How does a binder take hold of a surface where charged side chains, greasy ones and exposed backbone lie side by side? Covering the hydrocarbon pays, but any polar group stripped of water needs a new partner. That is the problem posed by our target, a bacterial TPM domain-containing protein, and our binder is a 125-residue nanobody.

Here is the target: MLNALANPLLVDEADLLKPDQEKALLAKLKDVSKRQKCDVVVVTVKSLEGKSAQDFADDYFDYNGYGQGKNHDGVLFLISMVERKWHISTTGYGITAFTDAGLDYLSKQFLPDLKDGDYNAAFTTYAEQCDEFLTQARKGQPYDVKKSP

And here is the starting nanobody: QLQLQESGPGLVKPSETLSLTCTVSGGSVLDREYVDGWIRQPPGKGLEWIGHINYNGKTNYNPSLENRVTISVDTSKNQFSLKLSSVTAADTAVYYCARQSAVFPRSSEPDSNYRGQGTLVTVSS

Structure prediction before any mutation:
């Protein structure tokens, strides 16, 4: 049995994606995470089981060993279907790359798709925007559209 | 004022289809601002998501229910319905129809949920 301890960057427990969509999204998450040296993760769950979305996402990130390097660099997007809540957990360099204002902007890019039930589009947008945010942060200018110089 | 009311039989025999209807008053089914759906609570367990339908007719169902779920809408009666086929004793639960905001709130934002009173459905031979 080779259940890799490197947890998959896409965990679709709520089965919101078709198999071909899961394969394509996972490939994109792997590509971004490798190039940016920062885990970019999507997790869908049926229920938060009594936790807040923040606690669930933070615990999920920590207990499943996500994050690259000594600082466990990462960003994890969680959604739950019973509670219909989302949260983006950031760790290590992810905290620098994803400011509060940046996360507000990022969420405005995918929330309309979530509202329409277009989960593949929402998660694809998340992955692509994370790539852009991480690129911008490595230039010393973390993305913040509302604070653009 | 928005109200949701479940209706349907409280007793269903094994292998038959559980069928429930939710009547919406004070609002309309297929409202762009909401998803309409069903949750249940089996005895001694927490809430379990069954599925929902959004304004454009897209459905999402709990995969652990093995494709036994159909949620449909009757706009002329302002109702949405649940059918759960091939029931067993494991499907005994309190069933709630629910209306939730189509917009996913952030973790720090309050929930915006409307739920019926719930109806106990017992699956018994």
């Amino acid at each position: 049995m080779l259940n890799a301890l490197a947890n998959p960057l896409l965990v679709d427990e709520a089965d919101l994606l078709k198999p071909d969509q899961e394969k394509a999204l996972l490939a994109k998450l792997k590509d971004v995470s490798k190039r940016q040296k920062c885990d970019v993760v999507v997790v869908t769950v049926k229920s938060l089981e009594g936790k807040s979305a923040q606690d669930f996402a933070d615990d999920y990130f920590d207990y499943n060993g996500y994050g690259q390097g000594k600082n466990h660099d990462g960003v994890l997007f969680l959604i739950s279907m019973v509670e219909r809540k989302w949260h983006i957990s950031t760790t290590g360099y992810g905290i620098t790359a994803f400011t509060d204002a940046g996360l507000d902007y990022l969420s405005k890019q995918f929330l309309p798709d979530l509202k329409d039930g277009d989960y593949n589009a929402a998660f694809t947008t998340y992955a692509e925007q994370c790539d852009e945010f991480l690129t911008q942060a490595r230039k010393g200018q973390p993305y913040d559209v509302k604070k653009s110089p | 004022q928005l109200q949701l009311q479940e209706s349907g039989p409280g007793l269903v025999k094994p292998s038959e289809t559980l069928s429930l209807t939710c009547t919406v008053s004070g609002g309309s089914v297929l409202d762009r601002e909401y998803v309409d759906g069903w949750i249940r609570q089996p005895p001694g367990k927490g809430l379990e998501w069954i599925g929902h339908i959004n304004y454009n007719g897209k459905t999402n169902y709990n995969p652990s229910l093995e494709n036994r779920v159909t949620i449909s809408v009757d706009t002329s009666k302002n109702q949405f319905s649940l059918k759960l086929s091939s029931v067993t004793a494991a499907d005994t639960a309190v069933y709630y129809c629910a209306r939730q905001s189509a917009v996913f709130p952030r973790s720090s934002e309050p929930d915006s949920n409307y739920r019926g009173q719930g109806t106990l459905v017992t699956v018994s031979s």

Every structure and outcome you will meet is a computed prediction, plausible but unverified by experiment. Numbering runs sequentially along each chain, with no antibody scheme. Substitutions are always in the nanobody, and each mutant is compared with the parent, meaning the best design so far.

We begin in CDR3 with S107F. The serine pairs backbone to backbone with target W86, and both touches and hydrogen-bonds to target H87. Checked in silico, this looks like a downgrade. The mutant cannot be placed reliably on the target, perhaps because the ring finds no room.

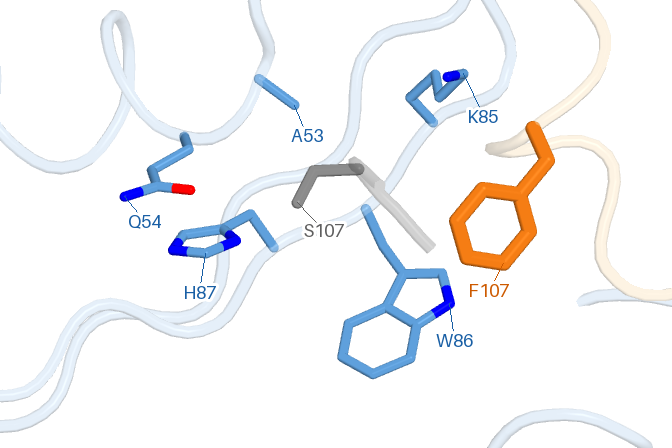
S107F, laid onto the parent's pose, with the old side chain gray, the new one orange, and target A53, Q54, W86 and H87 blue. The close-ups each come from a single predicted structure, whose polar contacts are dashed; only those that persist from model to model count as bonds in the text.

Now take L30I in CDR1 with P105Y in CDR3. L30 has no lasting contact, and P105 only grazes target R84, K85 and W86. The mutant shows far better predicted binding and becomes the parent. I30 stays off the target, while Y105 pairs its backbone with those of target R84 and W86. Proline has no amide hydrogen to donate, so replacing it plausibly completes the strand pairing, though neither substitution is tested alone.

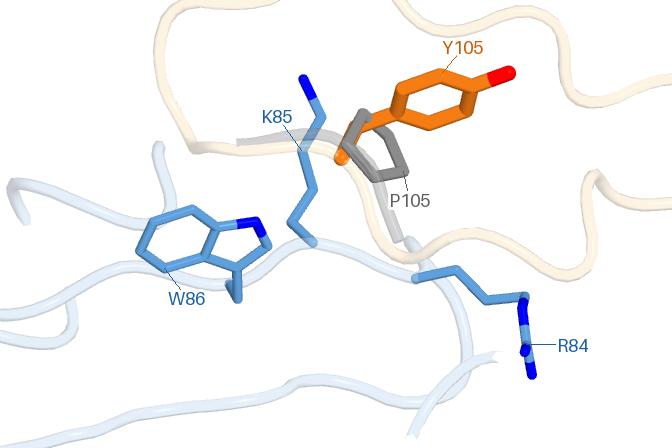
P105Y beside target R84, K85 and W86.

Next come N54D in CDR2 and Q100Y in CDR3. N54 hydrogen-bonds to the backbone of target D116; Q100 does so to target V82 and rests on R84. In the model, the pair appears highly detrimental. Y100 still meets R84, but both hydrogen bonds vanish. Aspartate cannot donate to a carbonyl, and tyrosine probably has the wrong reach.

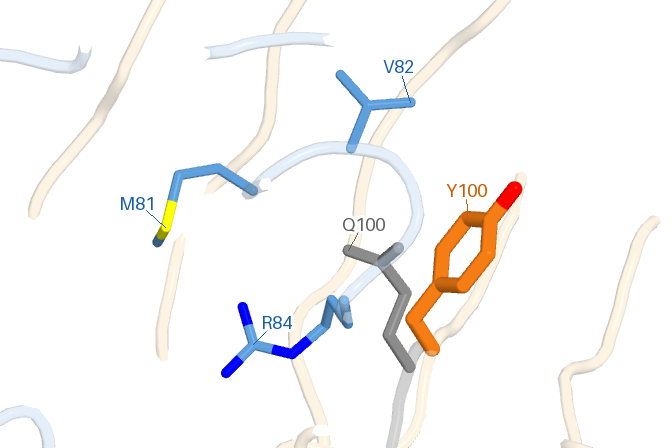
Q100Y beside target M81, V82 and R84.

What about F104R? This CDR3 phenylalanine nestles among target I79, M81, R84, K85, L114 and Y119. Arginine is predicted to be very unfavorable for binding. No trustworthy pose emerges, presumably because a positive charge fits badly in a greasy pocket flanked by basic residues.

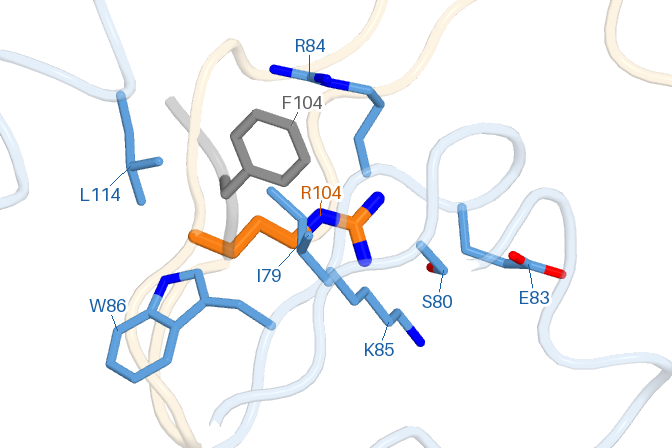
F104R with target I79, R84, K85, W86 and L114.

Consider V35E in CDR1 with K58Y in CDR2. V35 lies against target R84, and K58 forms a salt bridge with target D118. Computed engagement drops far below the parent's. E35 gains a salt bridge to R84, but Y58 loses touch with the target, and binder R32 loses its bridge to target D116. The new ion pair may not repay those losses and the cost of desolvating a carboxylate.

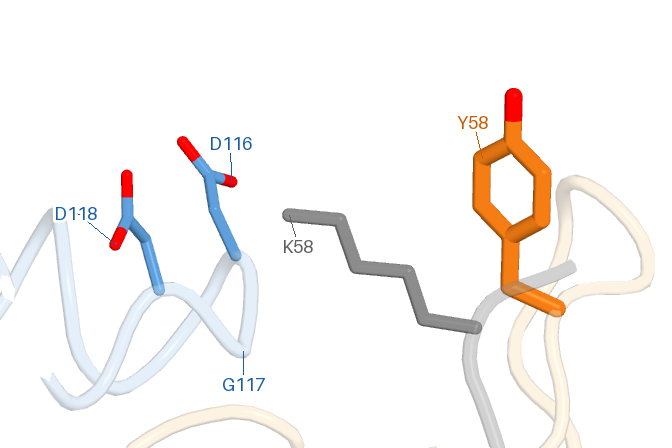
K58Y near target D116, G117 and D118.

Back in CDR3, we pair F104Y with R106V. F104 occupies its pocket, and R106 leans on target W86. By computation, this looks like a step down. V106 still reaches W86, and Y104 keeps the pocket contacts while adding hydrogen bonds to target R84 and Y119. The contacts do not explain the loss, although burying a hydroxyl may cost more than it returns.

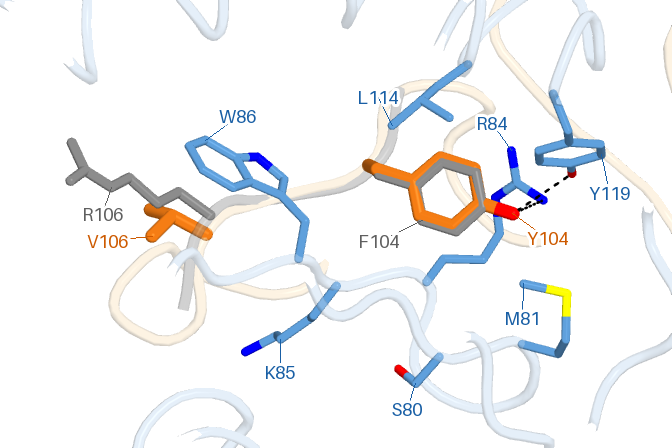
F104Y and R106V with target M81, R84, W86, L114 and Y119.

V35D with R106Y changes the valine on target R84 and the arginine on target W86. This mutant shows much poorer predicted binding. D35 bridges to R84, and Y106 keeps W86 and bonds to target H87, but binder R32 and E33 lose their salt bridges. As with glutamate, an acid at 35 may unsettle CDR1, though the tyrosine could share the blame.

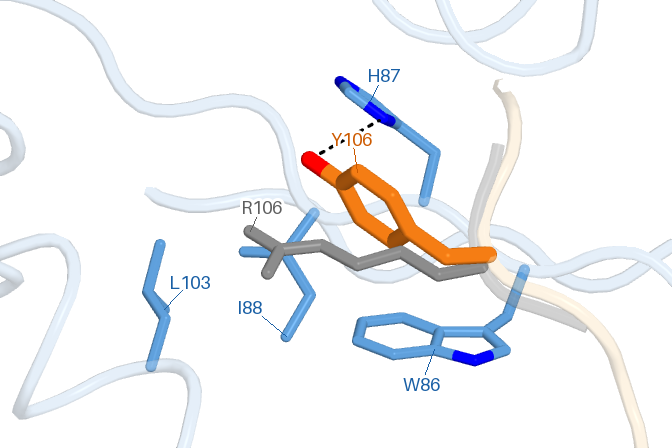
R106Y beside target W86, H87, I88 and L103.

Over in CDR2, we have H52Y and Y55G. H52 just brushes target M81, R84 and Y119, and Y55 brushes target D116. Together they appear detrimental to modelled binding. Y52 settles against R84, G55 makes no lasting contact, and the salt bridges from binder R32 and E33 disappear. A larger ring and a more flexible backbone may be rearranging the neighboring loops.

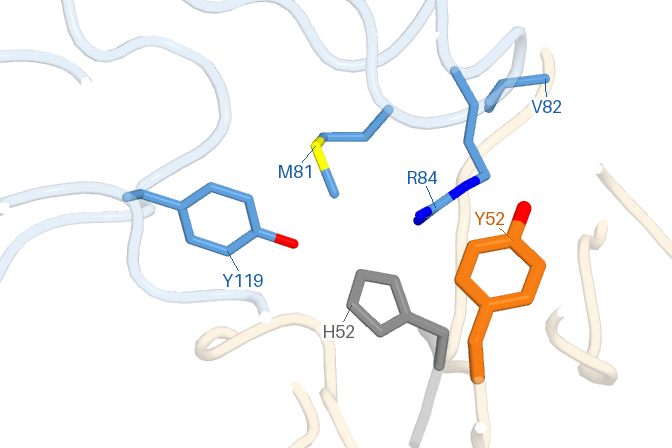
H52Y near target M81, V82, R84 and Y119.

Now combine N60L in CDR2 with Y105Q. N60 touches target L16, while Y105 holds target R84 and W86 through its backbone. The combination is predicted to be favorable, and it becomes the parent. L60 lies on target D116 and G117, and binder I39 and V103 pick up target V82 and L111, respectively. Q105 keeps the backbone pairing, which evidently needs no ring. The added packing may outweigh the R32 and E33 salt bridges, which are lost here too.

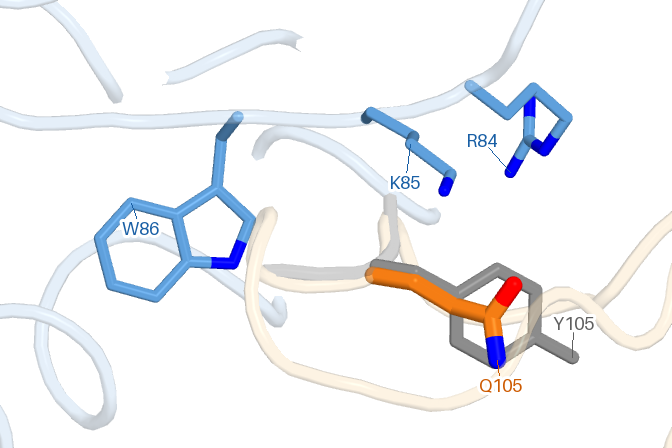
Y105Q beside target R84, K85 and W86.

L60F then replaces that leucine on target D116 and G117. Relative to the parent, modelled engagement is sharply reduced. The ring trades D116 for target Y119 while staying on G117. It may be too bulky to sit against this loop without nudging the nanobody, though the contacts alone do not account for so large a drop.

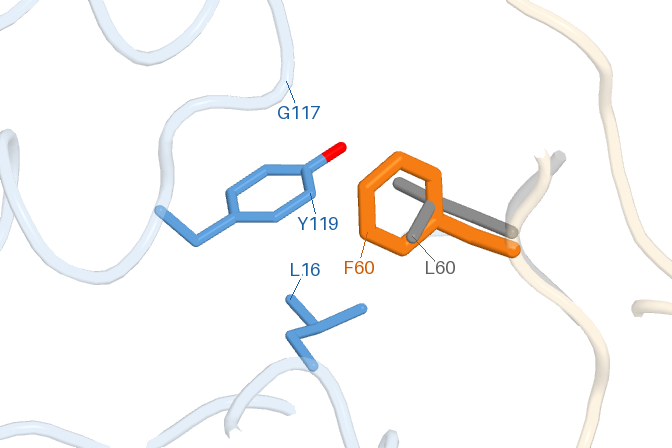
L60F, with the parent laid onto the new pose, near target L16, G117 and Y119.

S101L and N113R both fall in CDR3. The backbone of S101 hydrogen-bonds to target R84, and N113 bonds to the backbone of target E83. In silico, this looks like a weaker binder. L101 preserves its backbone bond, but R113 only skims target V82 and E83, and some framework packing on target M81 and V82 goes. The short amide probably suits that spot better.

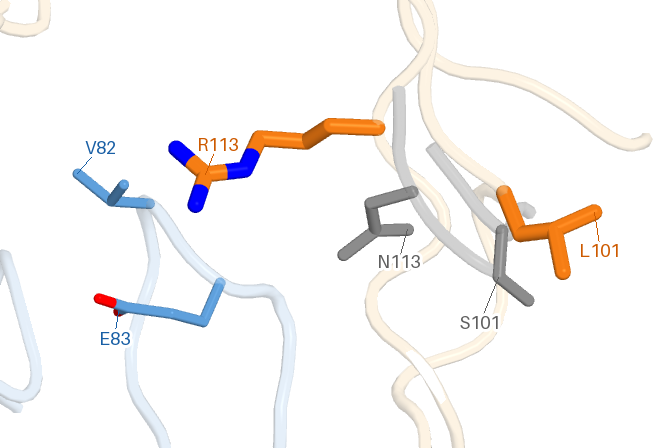
S101L and N113R with target V82 and E83.

Suppose we make F104Q with R106Y, changing the pocket residue and the arginine on target W86. The mutant shows far poorer computed binding. Q104 hardly reaches the target, and the pose shifts so that Y106 takes over target I79 and L114. Binder S101 and A102 lose their backbone bonds to target R84. The pocket seems to recruit another ring at the expense of the strand's alignment.

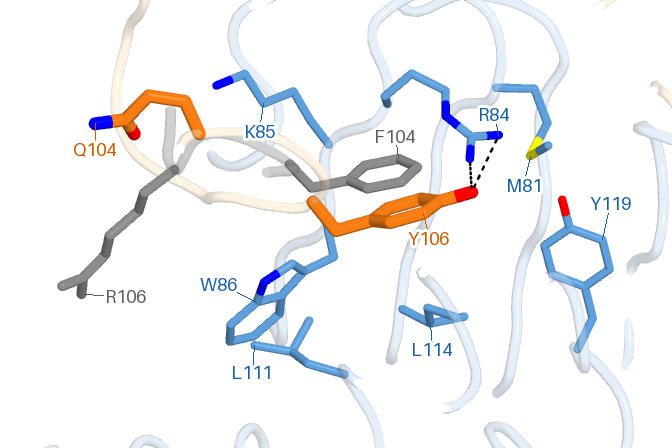
R106Y and F104Q, with the parent laid onto the new pose, near target R84, K85, W86 and L114.

D36F, in CDR1, replaces an aspartate with no stable target contact. Taken on its own, it appears to favor binding in the model, and we carry it forward. F36 does not contact the target either, though binder D111 now packs against target K85. The contacts offer little explanation; the effect may be indirect, through packing within the nanobody.

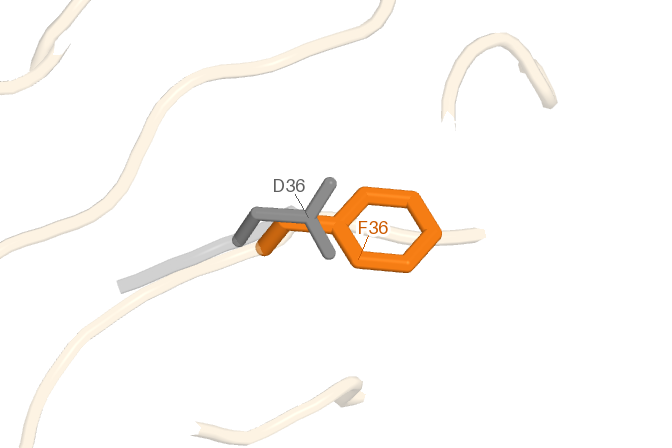
D36F, with no target residue near enough to draw.

Turn to L60Y with S107I. L60 rests on target D116 and G117; S107 fits against target A53, Q54 and H87 and pairs with the W86 backbone. These substitutions are predicted to be strongly unfavorable. Y60 keeps the loop contacts, but I107 loses the hydrogen bonds and scarcely meets the strand. Crowding could be at work in both places, since phenylalanine alone fares poorly at each.

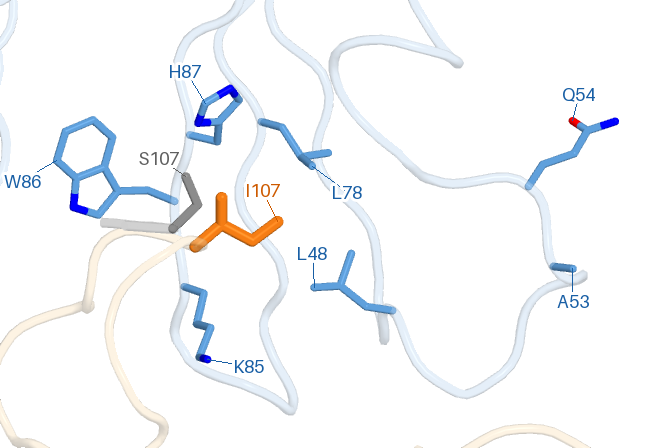
S107I with target A53, Q54, K85, W86 and H87.

In CDR2, N56T changes a residue that now has no steady partner, and L60N returns the leucine on target D116 and G117 to asparagine. Predicted engagement is comparable to the parent's, so the parent stays. N60 only grazes the loop, while binder K58 bonds to the D116 backbone and binder R106 bridges to target D104. These polar contacts may compensate, and leucine seems dispensable.

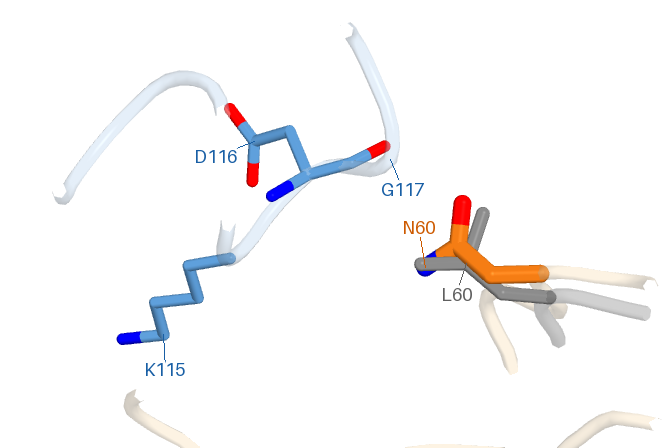
L60N beside target K115, D116 and G117.

S107A removes the hydroxyl from the serine that hydrogen-bonds to target H87. Computationally, it looks like a wash, and we keep serine. Alanine gives up that bond but retains the W86 backbone pairing and the fit against target A53, Q54 and H87. Small size, we can infer, matters more than the hydroxyl.

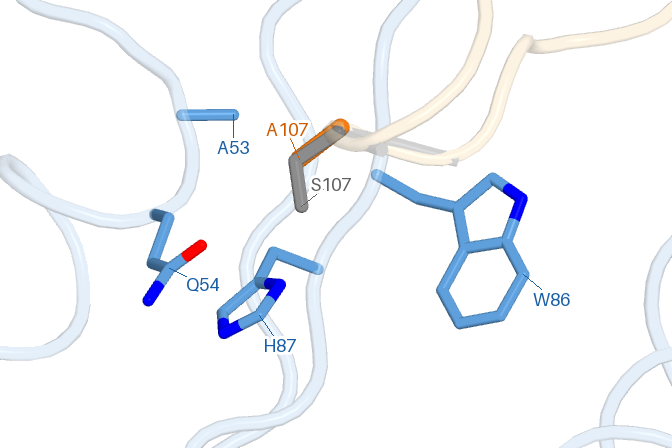
S107A among target A53, Q54, W86 and H87.

With F104Y and S107T, we alter the ring in the target's I79, M81 and L114 pocket and the serine beside its H87. The mutant shows poorer expected binding. Y104 loses I79 and M81, while T107 bonds to the target Q54 backbone and lets go of W86. The extra hydroxyl and the branched side chain may each disturb the seating of CDR3.

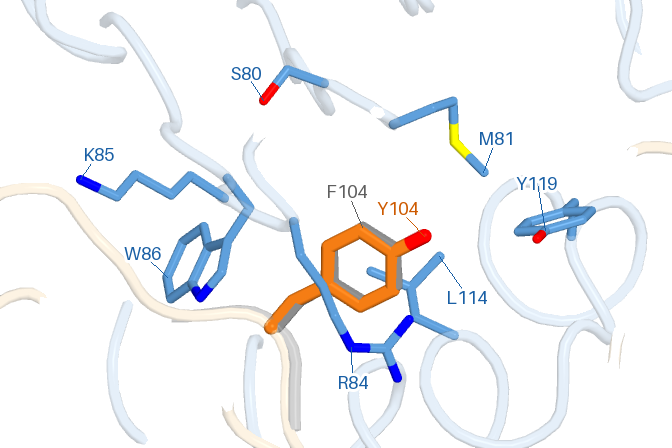
F104Y with target M81, R84, K85, W86 and L114.

Q105D and S107N change residues that both pair with the target W86 backbone, with Q105 also holding R84. They appear severely detrimental to predicted binding. Yet the pairing survives, D105 touches target K85, and N107 adds bonds to the backbones of target A53 and Q54. Binder D111 does lose its packing on K85. The contacts explain little, but desolvating the acid or crowding position 107 could be costly.

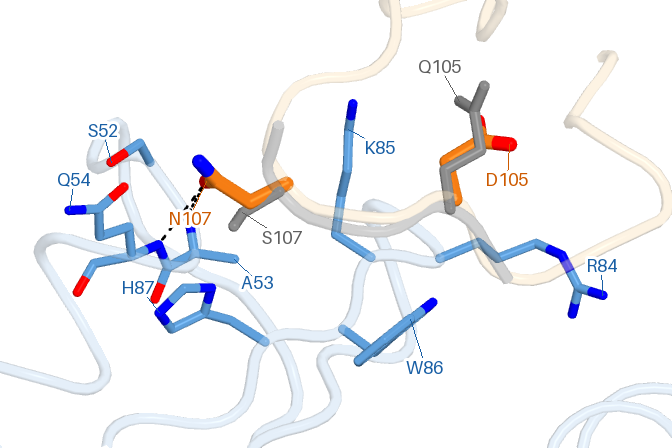
S107N and Q105D with target A53, Q54, R84, K85, W86 and H87.

So the best design overall carries L30I, D36F, N60L and P105Q, the last by way of tyrosine. Its interface is modelled with confidence, and it is predicted to bind far better than the start.

Here is its sequence: QLQLQESGPGLVKPSETLSLTCTVSGGSVIDREYVFGWIRQPPGKGLEWIGHINYNGKTLYNPSLENRVTISVDTSKNQFSLKLSSVTAADTAVYYCARQSAVFQRSSEPDSNYRGQGTLVTVSS

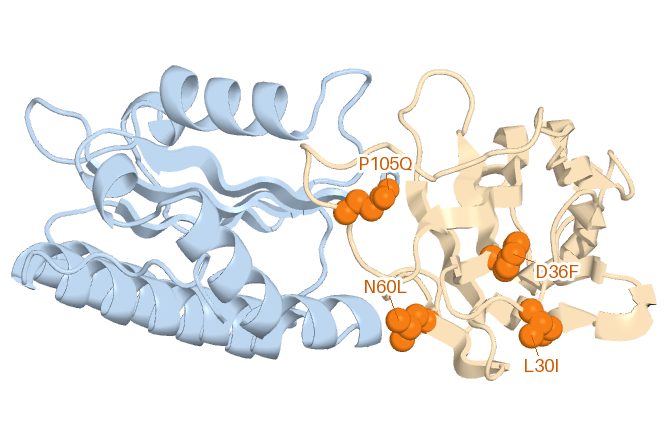
The final complex, with the target pale blue, the nanobody pale orange, and side chains that differ from the start as orange spheres.

What, then, does this target want? The predictions favor a CDR3 laid along target R84 to W86, held by backbone hydrogen bonds from binder 101, 102, 105 and 107. They favor phenylalanine at 104 in the I79, M81 and L114 pocket, glutamine or tyrosine over proline at 105, and a small serine or alanine at 107. Around that core, the amides of binder Q100 and N113 meet target backbone, V35 rests on target R84, D111 pairs with target K85, and hydrophobic framework residues I39, L47 and W49 cover target V82. Binder position 60 accepts leucine or asparagine, and phenylalanine at 36 helps without touching the target.

The predictions disfavor aromatic rings at 60, bulk at 107, and polar or charged replacements at 104. They also lean against acids at 35 and 105, though these appear only alongside other substitutions. On this modelled surface, an extra salt bridge or hydrogen bond seems worth less than keeping the strand paired and the pocket filled.